# Mutating a minibinder against a thioredoxin family protein

The target is a thioredoxin family protein from Solirubrobacterales.

Target sequence: MTTTTPLTHTTTDRWTADVLEAETPVLVELGAAWCPPCRAIQPVLQRLDEEHSGLRVLTLDTDAETEIASRYGVLSLPTLLGFRDGVEVLRLVGARPYGRLASEIEPLVGA

Starting binder sequence: DDSFLAKLADEDDRDDLKIAVADPESLEEFFRRFGFSAEQIVRALERYYPDFWADMVRRGEAERALRAINR

Modelled complex:
């Protein structure tokens, strides 16, 4: 596949289906449109999603979805939350390059 | 002369440049490692991430980043 697909946005209403009941590991980027480092890593996240077929990468706008940010205690953006079988198993605070991020998600994808 | 760009041959270092400029409060470690001037930072952004940098300028975010570089 040579065509990139934009990352799927999730919301508070979709959270259970998209994240908690997902059949694959999920990495969710909690960010906001006004957050420059969040914008800086969108291509990094797109590549991660494309290159790891057993992982689904989602984004969530914390300005729109304040309940989720509060529920998970997210205090700075971006924060990346990894879920496996509905359980938060990974938490990465701050933007990071692709190579570092790919290494850091290994616990999430079970390799 | 853009010979300093050889220090950014690694893709992760280029990503780190973009991230550091986007979050200037995290810039200290990047600048300690590379030692680029503000002029070199701008030239590197224009070379590798022209659209991202232009968007930051349009949003009024560029001046804060450049001030952090010059502290």
């Amino acid at each position: 596949m040579t065509t990139t697909t934009p990352l799927t946005h999730t919301t508070t209403d979709r959270w259970t289906a998209d994240v908690l009941e997902a059949e694959t590991p999920v990495l969710v980027e909690l960010g906001a449109a006004w957050c420059p480092p969040c914008r800086a890593i969108q291509p990094v996240l797109q590549r991660l999603d494309e290159e790891h077929s057993g992982l689904r990468v989602l984004t969530l706008d914390t300005d729109a979805e304040t309940e989720i940010a509060s529920r998970y205690g997210v205090l700075s953006l971006p924060t990346l939350l990894g879920f496996r079988d509905g359980v938060e198993v990974l938490r990465l605070v701050g933007a990071r390059p692709y190579g570092r991020l790919a290494s850091e998600i290994e616990p999430l994808v079970g390799a | 002369d853009d010979s300093f760009l050889a220090k950014l041959a690694d893709e992760d270092d280029r990503d780190d440049l973009k991230i550091a400029v986007a979050d200037p409060e995290s810039l200290e470690e990047f600048f300690r490692r590379f030692g680029f001037s503000a002029e070199q930072i701008v030239r590197a952004l224009e070379r590798y991430y022209p659209d991202f940098w232009a968007d930051m300028v349009r949003r009024g975010e560029a001046e804060r980043a450049l001030r952090a570089i010059n502290r």

Every structure and outcome here is a computed prediction, and none rests on measurement.

## Step 1: D16E/E61V

In the starting binder, the first baseline, D16 on helix 2 touches target P97 and forms a salt bridge with R100. Binder E61 on helix 6 touches target P36 and pairs with R39. Is D16E/E61V predicted to bind worse than the baseline?

Result: Yes, far worse, so the baseline stays. No reliable binding pose emerges. Valine cannot pair with R39, a plausible cause, though the two mutations are not tested separately.

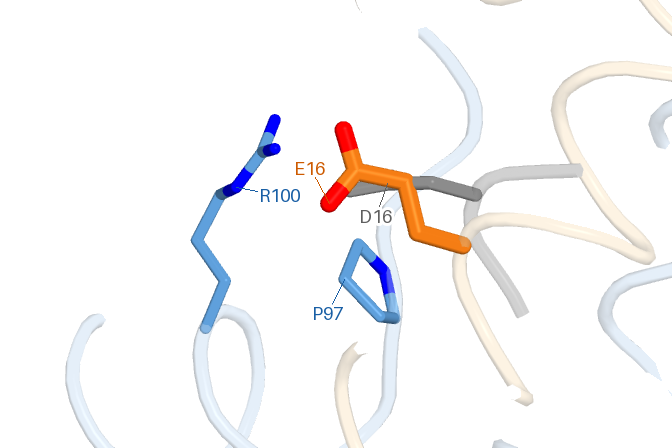
D16E beside target P97 and R100, with the old side chain gray, the new one orange and target residues blue. These views use one predicted model apiece and draw its polar contacts as dashes; the description keeps to bonds found in a majority of the models.

## Step 2: K18R/D23E

Binder K18 on helix 2 rests against target A40 and hydrogen-bonds to its backbone, while binder loop residue D23 touches target P37. Does predicted binding get worse or better with K18R/D23E?

Result: Much better, most likely, and both mutations join the baseline. R18 keeps the A40 contacts and also reaches target P43, while E23 stays on P37. Binder D15 gains contact with target V44, though binder D16 loses its salt bridge. The longer side chains may fit more fully while keeping their charges, but neither can be credited alone.

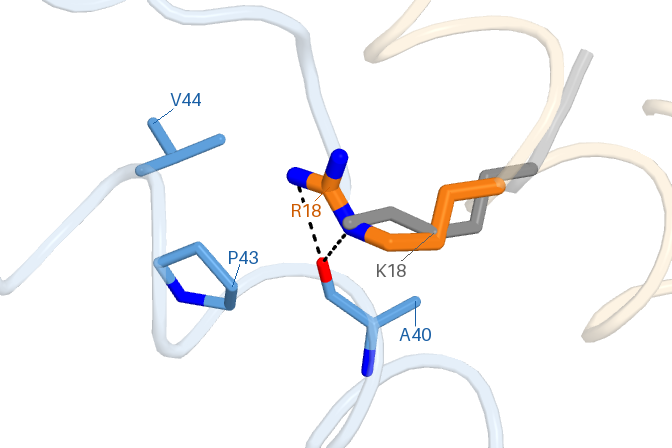
K18R with target A40, P43 and V44.

## Step 3: A22I/E23D

Binder A22 on helix 2 sits against target P36 and P37, and its neighbour E23 also touches P37. Is A22I/E23D expected to be a stronger or weaker binder than the baseline?

Result: Much weaker, and it is dropped. The binder cannot be placed with confidence. Branched isoleucine may crowd the prolines, and reverting position 23 may undo part of the earlier gain.

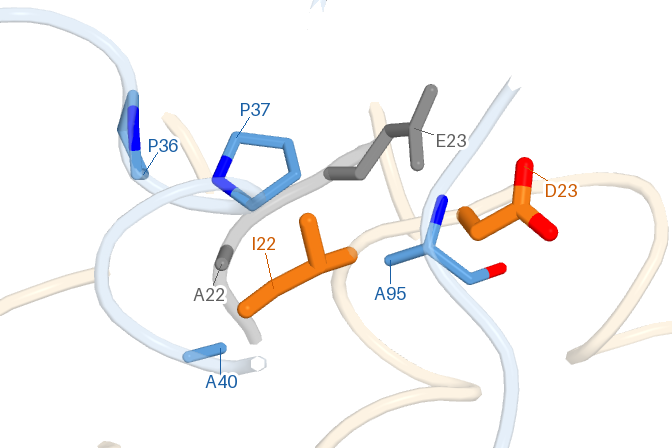
A22I/E23D with target P36, P37, A40 and A95.

## Step 4: R59N/E61D

Binder R59 on helix 5 hydrogen-bonds to the backbone of target A33 and lies against target R39 despite their like charges. Binder E61 pairs with that same arginine. Up, down or flat: where does R59N/E61D send predicted binding?

Result: Sharply down, leaving the baseline unchanged. The pose becomes uncertain. Both replacements are shorter and may fail to reach their partners, even though aspartate keeps the negative charge.

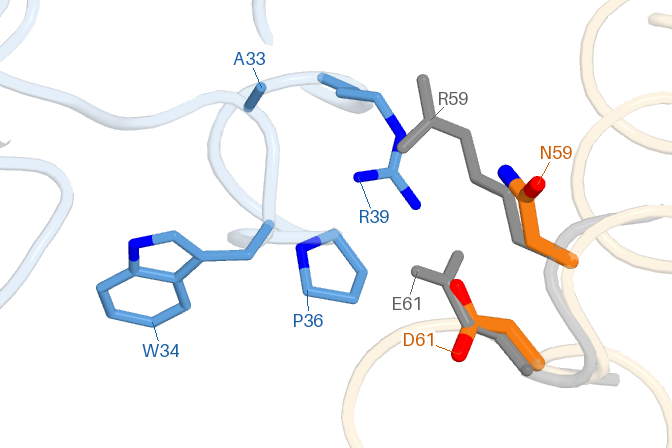
R59N/E61D laid onto the baseline pose, with target A33, W34, P36 and R39.

## Step 5: D15N/R18D

On binder helix 2, D15 touches target V44 and P97 and hydrogen-bonds to the Y98 backbone. Binder R18 contacts target A40 and P43. Does D15N/R18D raise, lower or preserve modelled binding?

Result: It lowers it greatly and is discarded. No dependable complex is found. Aspartate at 18 cannot donate arginine's hydrogen bond, and neutral asparagine may hold the Y98 backbone less well.

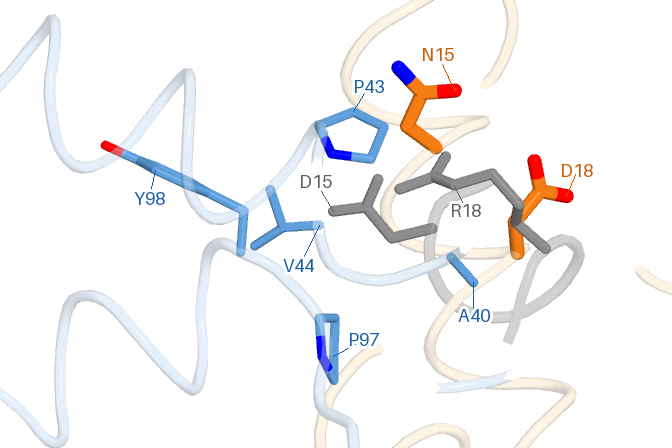
D15N/R18D with target A40, P43, V44, P97 and Y98.

## Step 6: D12N/E61D

Binder D12 on helix 2 lies against target P97 and hydrogen-bonds to the G99 backbone. Binder E61 meets target P36 and R39. Does D12N/E61D hurt predicted binding?

Result: Yes, badly, so the baseline holds. The binder's placement is unresolved. Target Y98 and G99 lie where a helix begins, and exposed backbone NH groups at such sites generally favor a negative partner. Removing that charge, shortening residue 61, or both could be responsible.

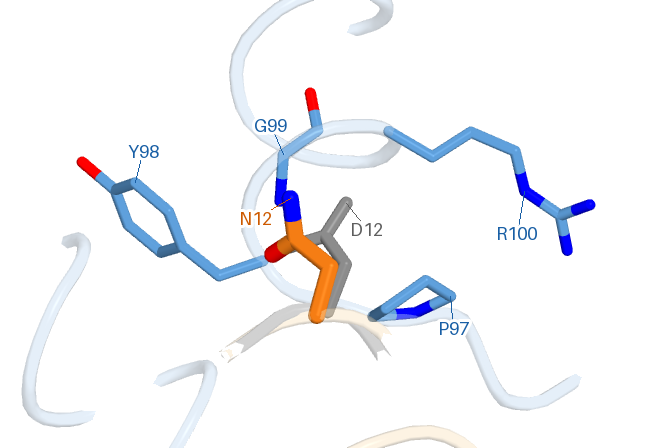
D12N laid onto the baseline pose, with target P97, Y98, G99 and R100.

## Step 7: R59Q/E61A

Binder R59 bonds to the backbone of target A33, binder E61 touches target P36, and both meet R39. Is R59Q/E61A computed to bind worse than the baseline?

Result: Yes, much worse, and it is not kept. Q59 only grazes A33, and A61 only brushes P36. Binder F52 loses target R39, and binder D12 loses target P97 and G99. Releasing R39 may therefore loosen distant parts of the interface too.

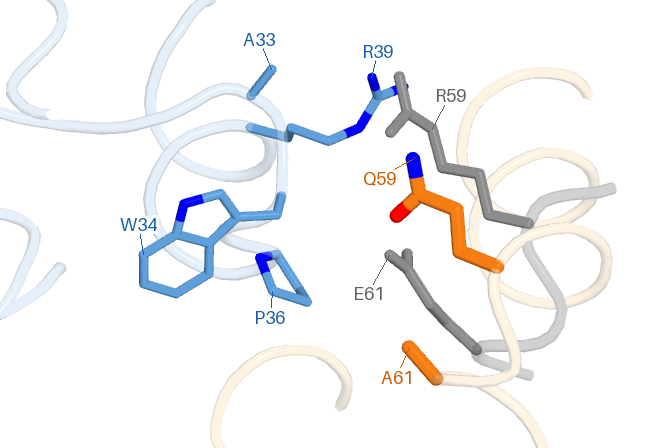
R59Q/E61A with target A33, W34, P36 and R39.

## Step 8: D12F/D16W

Binder D12 and D16 both touch target P97, and D12 also bonds to the backbone of target G99. Is binding expected to get worse or better with D12F/D16W?

Result: Far worse, most likely, so both aspartates stay. The model finds no convincing pose. Phenylalanine's side chain cannot replace the hydrogen bond, and two bulky aromatics may not fit around P97.

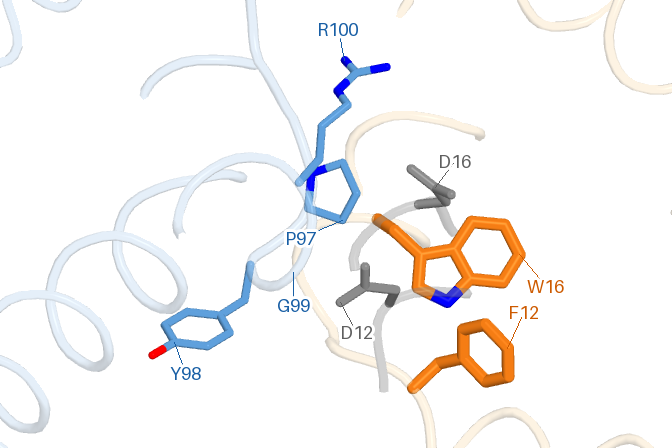
D12F/D16W laid onto the baseline pose, with target P97, Y98, G99 and R100.

## Step 9: D55P/E61F

Binder D55 on helix 5 and E61 each form a salt bridge with target R39. Is D55P/E61F predicted to be a stronger or weaker binder than the baseline?

Result: Far weaker, and it is set aside. No clear binding mode remains. R39 is deprived of both acidic partners, a likely cause, and proline may also distort helix 5.

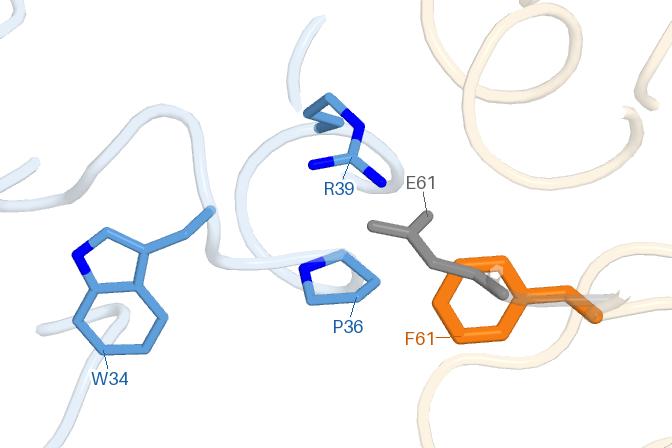
E61F laid onto the baseline pose, with target W34, P36 and R39.

## Step 10: D12Q/E61D

Binder D12 contacts target P97 and the G99 backbone, while binder E61 contacts target P36 and R39. Does computed binding go up, go down or stay flat with D12Q/E61D?

Result: Steeply down, and the baseline stands. The pose is again unreliable. Glutamine may be a poor substitute for a short acid, but every variant carrying E61D fares badly, so the cause could lie at either position.

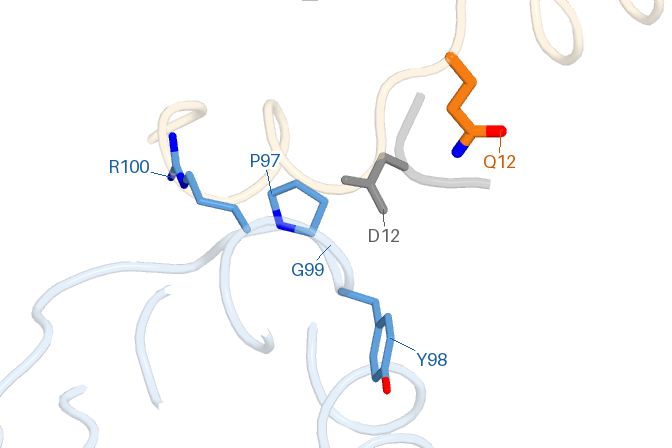
D12Q laid onto the baseline pose, with target P97, Y98, G99 and R100.

## Step 11: D15Y/R59Y

Binder D15 and R59 hydrogen-bond to the target backbone at Y98 and A33, respectively. Does D15Y/R59Y raise, lower or preserve predicted binding?

Result: It lowers it severely, and neither mutation is kept. The binder has no well-defined position. Tyrosine can form hydrogen bonds, but its long, rigid side chain probably cannot reproduce either geometry.

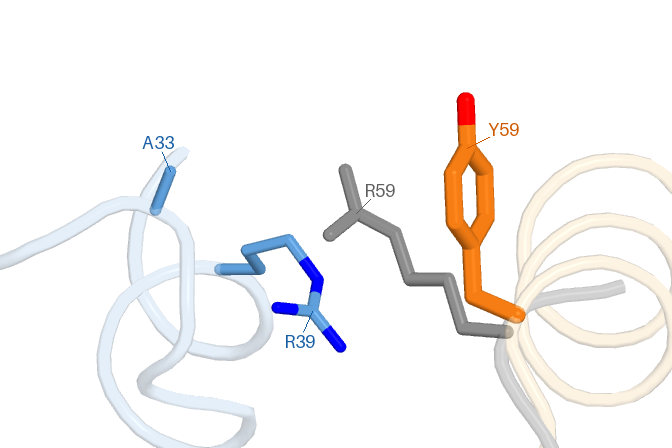
R59Y laid onto the baseline pose, with target A33 and R39.

## Step 12: E11Q/R59L

Binder E11 on helix 2 forms a salt bridge with target R47, and binder R59 contacts target A33 and R39. Does E11Q/R59L hurt modelled binding?

Result: Yes, greatly, so the baseline remains. No trustworthy pose results. Leucine removes a positive charge near R39, but any relief seems outweighed by giving up the A33 hydrogen bond, the R47 salt bridge, or both.

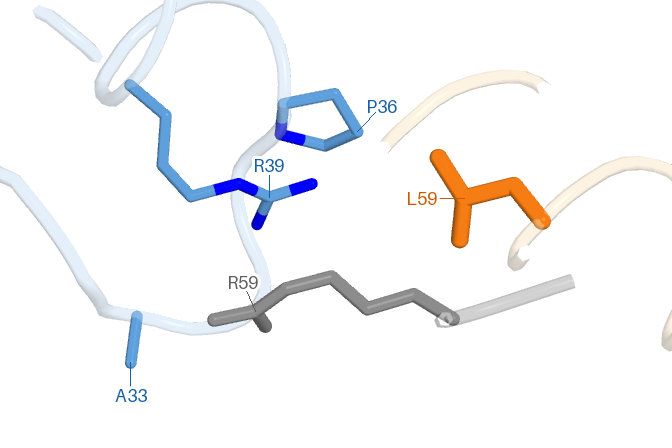
R59L laid onto the baseline pose, with target A33, P36 and R39.

## Step 13: D16E/F31A

Binder D16 touches target P97, while F31 on binder helix 3 has no consistent target contact. Is D16E/F31A expected to bind worse than the baseline?

Result: No, it is predicted to bind better and becomes the baseline. E16 trades the P97 contact for a salt bridge with target R100. A31 makes no lasting contact, and binder D15 loses target V44. Glutamate's extra reach may explain the gain, though an indirect effect of F31A is possible. This also points to E61V as the likelier problem in step 1.

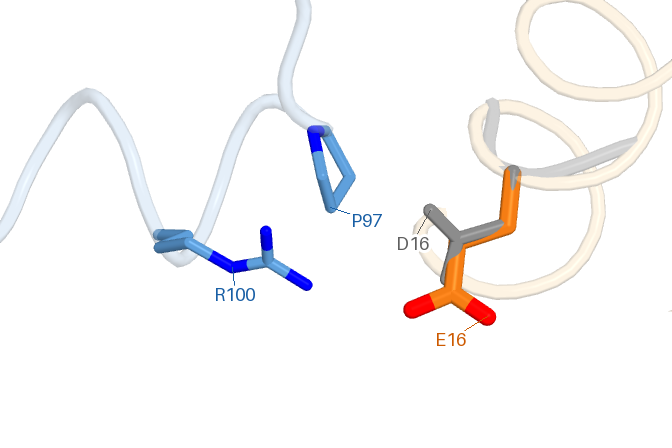
D16E with target P97 and R100.

## Step 14: E16M/A22Y

Binder E16 pairs with target R100, and binder A22 nestles against target P36 and P37. Does predicted binding get worse or better with E16M/A22Y?

Result: Much worse, most likely, and it is dropped. The complex cannot be modelled confidently. Methionine cannot form the salt bridge, and tyrosine may be too large beside the prolines.

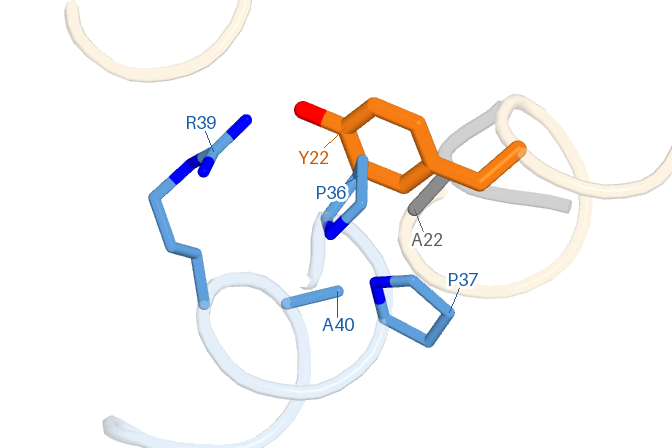
A22Y with target P36, P37, R39 and A40.

## Step 15: D15F/A22Y

Binder D15 touches target P97 and bonds to the Y98 backbone, while binder A22 meets target P36 and P37. Is D15F/A22Y modelled as a stronger or weaker binder than the baseline?

Result: Much weaker, so the baseline is retained. F15 lies against target A40, I41, V44, R96 and P97, and Y22 still touches P36 and P37. However, the pose shifts, the Y98 bond disappears, and binder R18 loses target A40 and P43. The added nonpolar contact apparently cannot repay what is displaced.

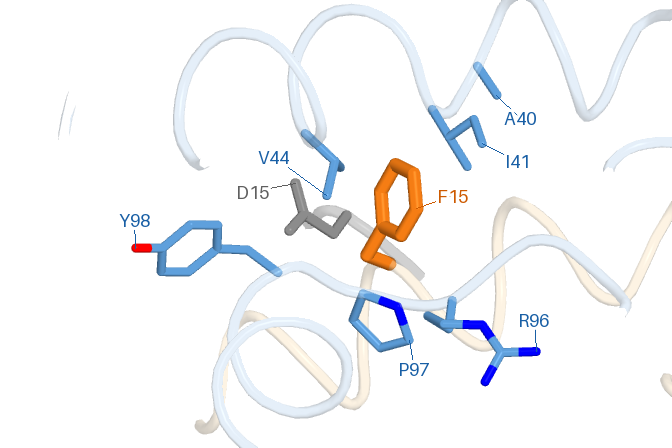
D15F with target A40, I41, V44, R96, P97 and Y98.

## Step 16: A22L/F52L

Binder A22 touches target P36 and P37, and F52 on binder helix 5 lies against target R39 and A40. Up, down or flat: how does A22L/F52L affect predicted binding?

Result: Far down, and it is not carried forward. No settled pose appears. Leucine may be too bulky at 22 and cover less surface than the ring at 52.

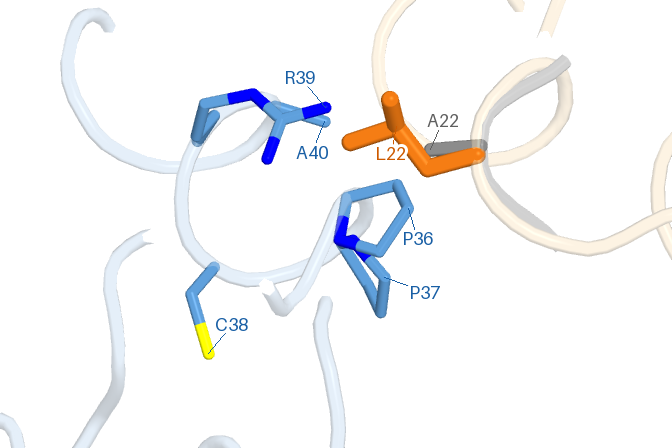
A22L laid onto the baseline pose, with target P36, P37, C38, R39 and A40.

## The design with D16E/K18R/D23E/F31A

The best design combines steps 2 and 13. It is predicted to bind far better than the starting binder, with a confidently modelled interface.

Final sequence: DDSFLAKLADEDDRDELRIAVAEPESLEEFARRFGFSAEQIVRALERYYPDFWADMVRRGEAERALRAINR

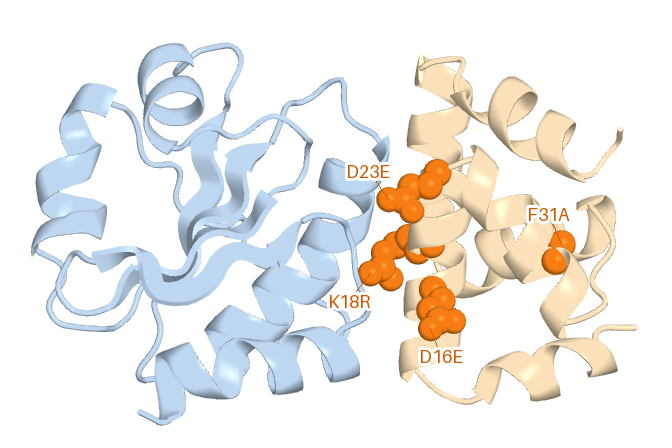
The whole final complex, with the target pale blue, the binder pale orange and the D16E/K18R/D23E/F31A side chains as orange spheres.

## What does this target want from a binder?

The predictions favor acids facing the target's arginines: binder E11 for R47, E16 for R100, and both D55 and E61 for R39. Reach appears to matter, with glutamate favored at 16 and 61. They also favor hydrogen bonds to the target backbone, from binder aspartates 12 and 15 to G99 and Y98, and from binder arginines 18 and 59 to A40 and A33.

Close packing completes the interface. Binder I19, never varied, lies against target I41, A95, R96 and P97, and binder F52 covers target R39 and A40. The binder's small A22 fits against target P36 and P37, with binder E23 alongside.

Because the mutations come in pairs, these individual preferences are inferences. Overall, the predictions favor modest lengthening that preserves charge, and they disfavor enlarging residue 22, shortening or neutralizing the acids around target R39, and trading backbone hydrogen bonds for aromatic bulk.